Engineer: The target is a NUDIX hydrolase from Bacteroidota: MFNIRVYGILINENRQVLVSDEKIRGGFYTKFPGGGLEFGEGTRDCLAREFMEEMELKVQVGEHIYTTDFFQMSAFNPSHQIISIYYFTHALEEIKAPLRTIPFDFDESQLRKYEETNEIETFRFINWHEFNEDAVTLPIDKIVASMVKSR

The starting antibody Fv, numbered sequentially along each chain, is: VH: QVQLVQSGAEVKKPGSSVKVSCKASGGNVNAHRLSWVRQAPGQGLEYLGWIRPFNDVAKYNEKFKGRVTITADKSTSTAYMELSSLRSEDTAVYYCARSLHDKADNTYVPIYWGQGTMVTVSS VL: DVVMTQSPLSLPVTLGQPASISCRSSQSLLDSNGNSDLYWFQQRPGQSPRRLIYKVSNRNSGVPDRFSGSGSGTDFTLKISRVEAEDVGVYYCMQSLEFPPTFGQGTKLEIK

Analyst: Every structure and binding outcome here comes from prediction, not measurement.

Engineer: Does the heavy-chain substitution H:A31V improve or worsen binding?

Analyst: Neither; it is predicted to be neutral. In CDR-H1, H:Ala31 rests against the target's helical Met52 and Glu53. The mutant has no reliable pose to show what valine does, and alanine stays.

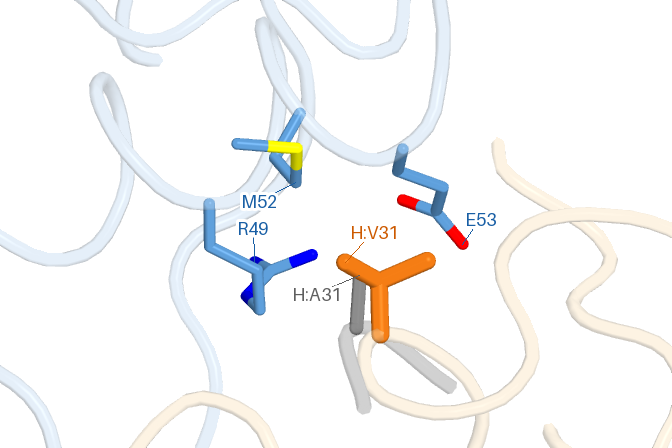
H:A31V near target Arg49, Met52 and Glu53, with the old side chain gray, the new one orange and target residues blue. In every panel, a dashed line is a polar contact in that particular model; the description keeps to bonds found in a majority of the models.

Engineer: What happens to affinity with H:N55W?

Analyst: Predicted affinity falls. H:Asn55 in CDR-H2 hydrogen-bonds to target Glu41. Tryptophan may be too bulky or nonpolar here, though its placement is uncertain.

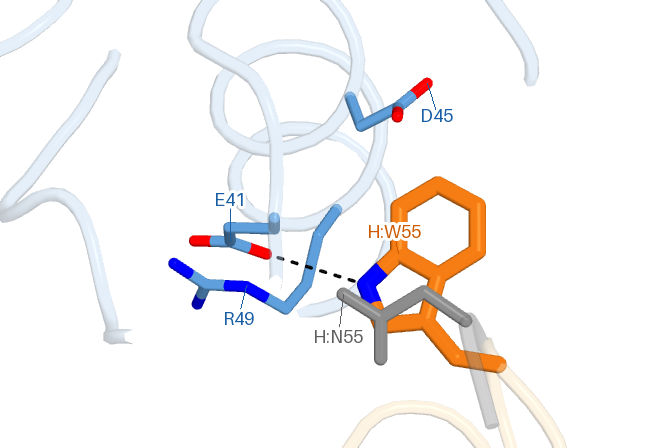
H:N55W near target Glu41, Asp45 and Arg49.

Engineer: Is H:N106D tolerated without loss of affinity?

Analyst: No, modelled affinity drops. H:Asn106 in CDR-H3 grazes target Gly36, Leu37 and Glu38. The mutant's geometry is unresolved, but a new negative charge could repel that glutamate.

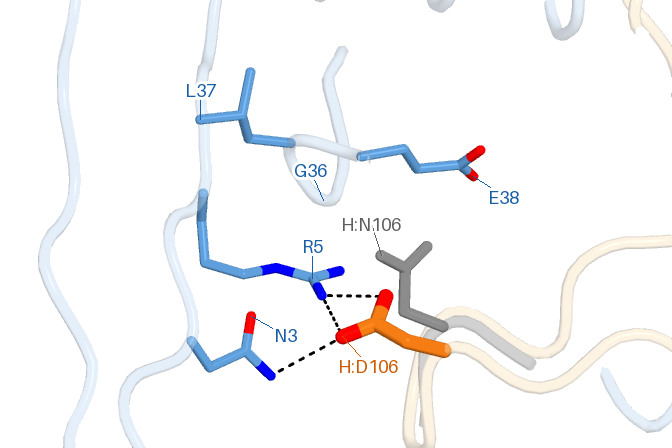
H:N106D near target Gly36, Leu37 and Glu38.

Engineer: Does the light-chain mutant L:N58H outperform the best design so far?

Analyst: No, they are predicted to perform alike. Either side chain at this CDR-L2 position only brushes target Asn118, so probably little is at stake. The starting design stands.

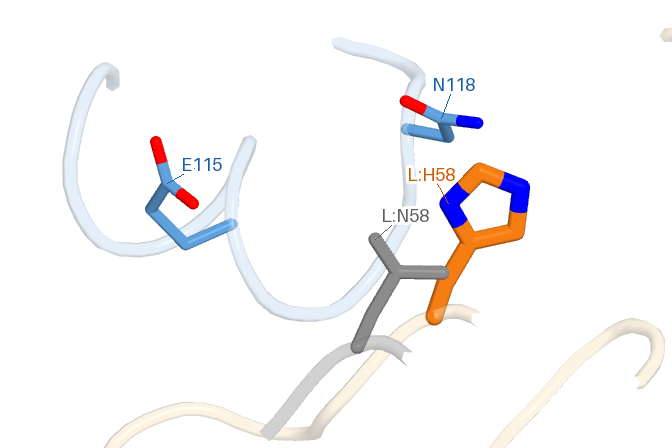
L:N58H near target Glu115 and Asn118.

Engineer: Is H:D105S worth synthesizing for tighter binding?

Analyst: Likely yes; predicted binding improves, and it is carried forward. H:Asp105 in CDR-H3 forms a salt bridge with target Arg25, whereas serine has no lasting contact. However, H:Lys103 gains a salt bridge to target Glu22 and packing against Glu54, and H:Asn106 hydrogen-bonds to the backbone of target Gly36. The smaller, neutral residue may let the loop settle better, outweighing the lost bridge and some lost CDR-H1 contacts.

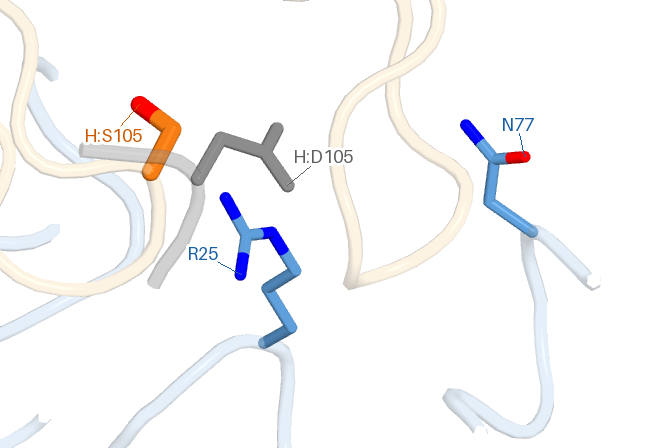
H:D105S near target Arg25 and Asn77.

Engineer: Does adding H:H32E help or hurt binding?

Analyst: Neither, by prediction, so histidine stays. H:His32 in CDR-H1 skims target Glu53, and glutamate finds no stable partner. H:Asn28 gains hydrogen bonds to the target backbone while H:Lys103 and L:Tyr54 lose some packing, perhaps an even trade.

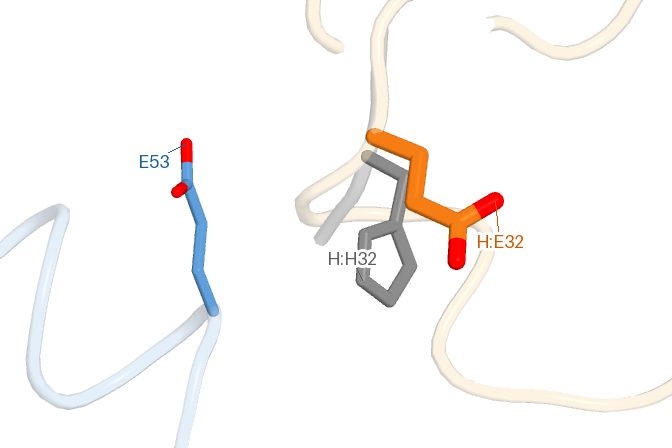
H:H32E near target Glu53.

Engineer: How does affinity respond to H:R33S?

Analyst: Computed affinity falls sharply. H:Arg33 in CDR-H1 forms a salt bridge with target Glu38. No dependable pose emerges for the mutant, but serine lacks both the charge and the reach, suggesting that this pair is an anchor.

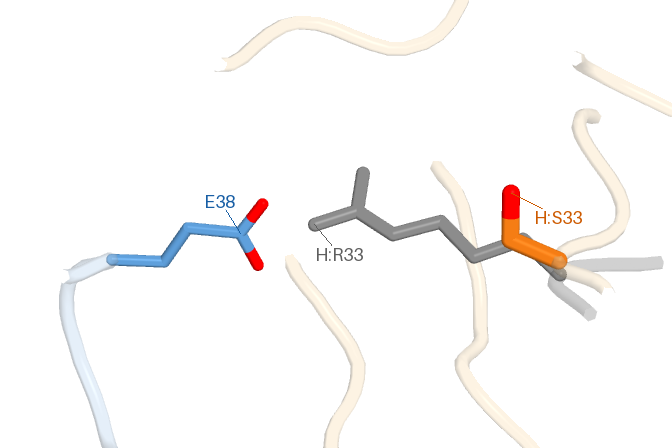
H:R33S near target Glu38.

Engineer: Can the binder tolerate H:N55L?

Analyst: No, a large affinity loss is predicted. H:Asn55 has no persistent target contact in the best design so far, and the mutant cannot be placed reliably, so contacts don't explain it. Since tryptophan also fares poorly, the loop may need asparagine's polarity or backbone preferences.

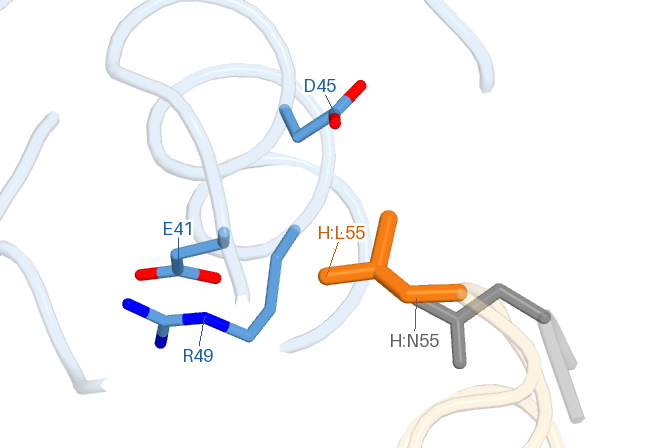
H:N55L near target Glu41, Asp45 and Arg49.

Engineer: Does H:H101N beat the best design so far?

Analyst: No, it is predicted to underperform. Both residues hydrogen-bond from CDR-H3 to target Glu53, but in the mutant H:Arg52 trades its salt bridge with Glu53 for one with target Glu41, and H:Tyr108 loses hydrogen bonds to target Arg49 and Glu53. The ring may support its surroundings in a way that some new packing elsewhere cannot replace.

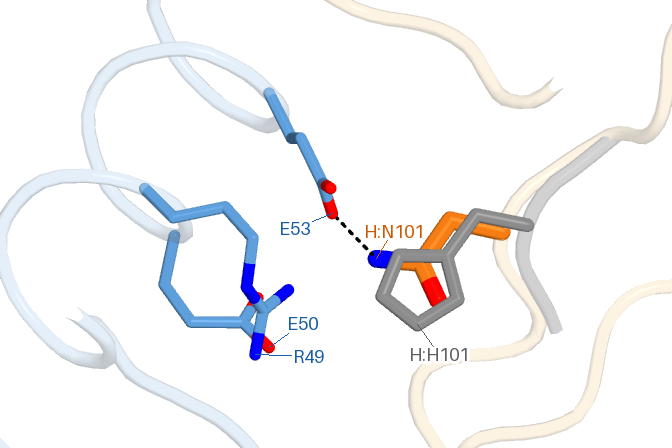
H:H101N near target Arg49, Glu50 and Glu53.

Engineer: Would L:N33M be worth making for tighter binding?

Analyst: Probably; it is expected to bind better and becomes the best design so far. L:Asn33 in CDR-L1 only grazes the target, while methionine packs against target Arg25 and Phe76. Its flexible, nonpolar chain plausibly suits the aromatic ring and arginine's hydrocarbon stem. The backbone of L:Asp31 also gains a hydrogen bond to target Asn77, as that of L:Ser32 loses one to target His80.

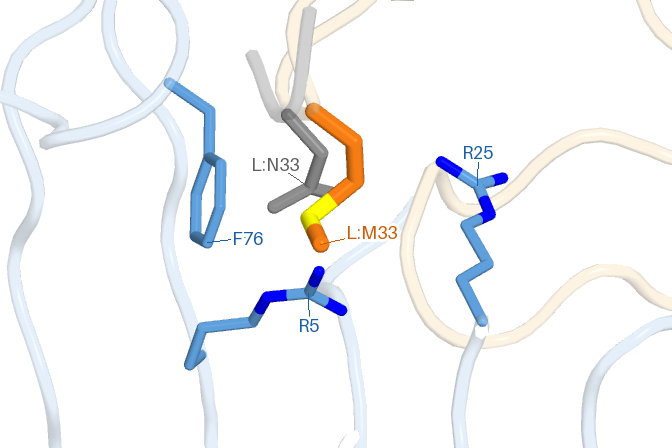
L:N33M near target Arg5, Arg25 and Phe76.

Engineer: Is binding better or worse with L:S32Q?

Analyst: It is modelled as unchanged, so serine stays. Glutamine replaces faint CDR-L1 contacts with a hydrogen bond to target Asn3 and packing against His80. Meanwhile H:Asp102 loses its salt bridge to target Arg25, which may offset the gain.

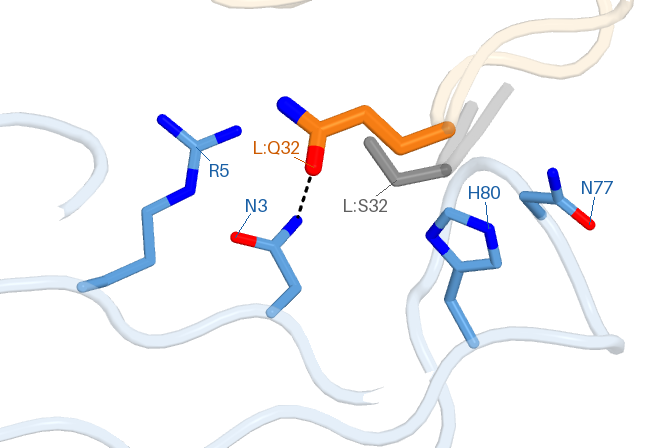
L:S32Q near target Asn3, Arg5, Asn77 and His80.

Engineer: What does H:Y108H do to affinity?

Analyst: Predicted affinity rises, and the substitution is kept. H:Tyr108 in CDR-H3 hydrogen-bonds to target Glu38, Arg49 and Glu53. Histidine retains only the Glu38 bond but also packs against that residue. Target Glu53 picks up contacts with H:Asn28 and H:Ala31, while H:Arg52 shifts from it to target Glu41 and H:Lys103 loses target Glu22. The smaller ring may fit more snugly despite making fewer hydrogen bonds.

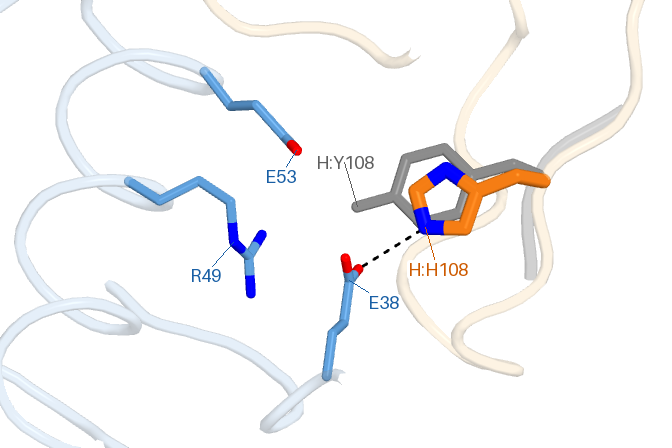
H:Y108H near target Glu38, Arg49 and Glu53.

Engineer: Is L:N35E tolerated?

Analyst: Yes, and computed affinity even improves, so it is carried forward. L:Asn35 in CDR-L1 hardly reaches target Arg25, whereas glutamate forms a salt bridge with it. With other contacts unchanged, the added length and negative charge are the likely cause.

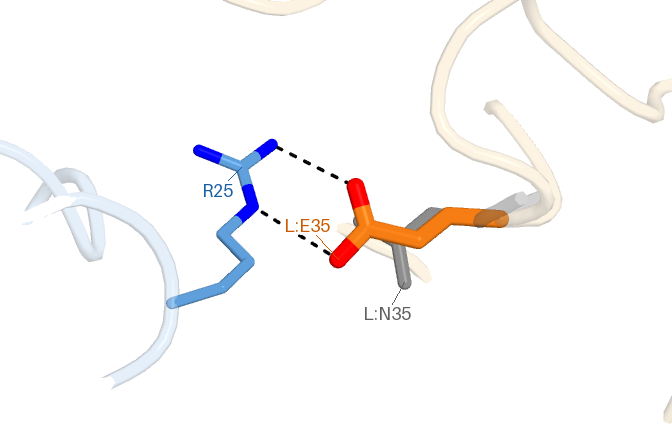
L:N35E near target Arg25.

Engineer: On this background, does H:A31V outperform the best design so far?

Analyst: No, predicted binding is similar, and alanine stays. Both residues lie against target Met52 and Glu53. H:Arg52 regains its bridge to Glu53 and L:Gly34 adds a backbone hydrogen bond with target Phe76, without evident benefit.

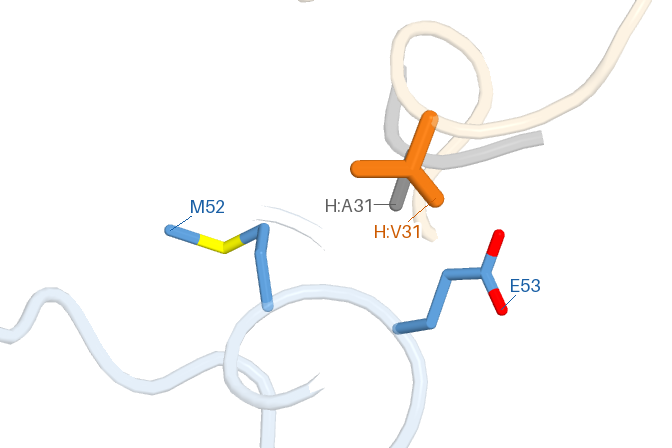
H:A31V near target Met52 and Glu53.

Engineer: Should I synthesize H:D102F if I want tighter binding?

Analyst: Probably not; modelled binding holds steady, so aspartate stays. H:Asp102 in CDR-H3 pairs with target Arg25 but sits near the like-charged target Glu119. Phenylalanine packs against target Thr117 instead, and several other contacts rearrange. New packing and reduced repulsion may balance the lost salt bridge.

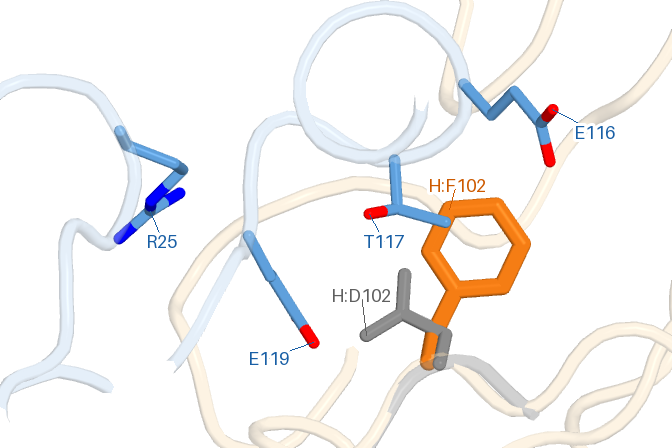
H:D102F near target Arg25, Thr117 and Glu119.

Engineer: Which design is best overall?

Analyst: The one carrying H:D105S, H:Y108H, L:N33M and L:N35E, predicted to bind far better than the start: VH: QVQLVQSGAEVKKPGSSVKVSCKASGGNVNAHRLSWVRQAPGQGLEYLGWIRPFNDVAKYNEKFKGRVTITADKSTSTAYMELSSLRSEDTAVYYCARSLHDKASNTHVPIYWGQGTMVTVSS VL: DVVMTQSPLSLPVTLGQPASISCRSSQSLLDSMGESDLYWFQQRPGQSPRRLIYKVSNRNSGVPDRFSGSGSGTDFTLKISRVEAEDVGVYYCMQSLEFPPTFGQGTKLEIK

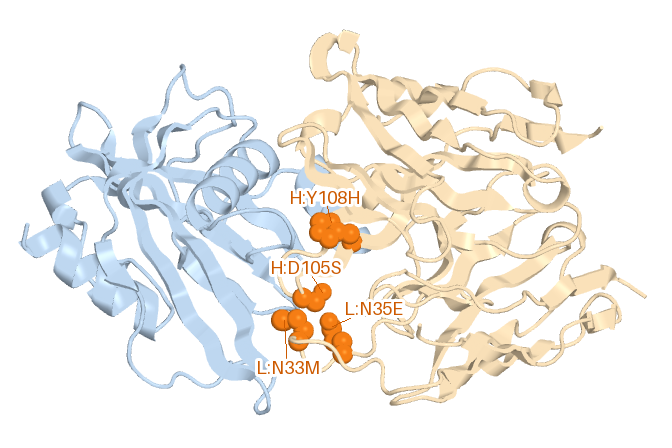
The final complex, with the target pale blue, the binder pale orange and side chains that differ from the start as orange spheres.

Engineer: What does this target want from a binder?

Analyst: The predictions favor positive charges and hydrogen-bond donors facing its glutamates. H:Arg33, H:Arg52 and H:His108 surround target Glu38, H:His101 meets target Glu53, and H:Lys103 pairs with target Glu54 and Glu121. They also favor nonpolar packing, from H:Phe54 on the target helix around Met52 and from L:Met33 on target Phe76. The roles of H:Arg52, H:Phe54 and H:Lys103 rest on modelled contacts alone.

Acid placement matters: glutamate at L:35 suits target Arg25, yet small, neutral serine is preferred at H:105. The predictions argue against removing the H:Arg33 charge, shrinking H:His101 to asparagine, putting an acid at H:106 or placing large hydrophobic residues at H:55.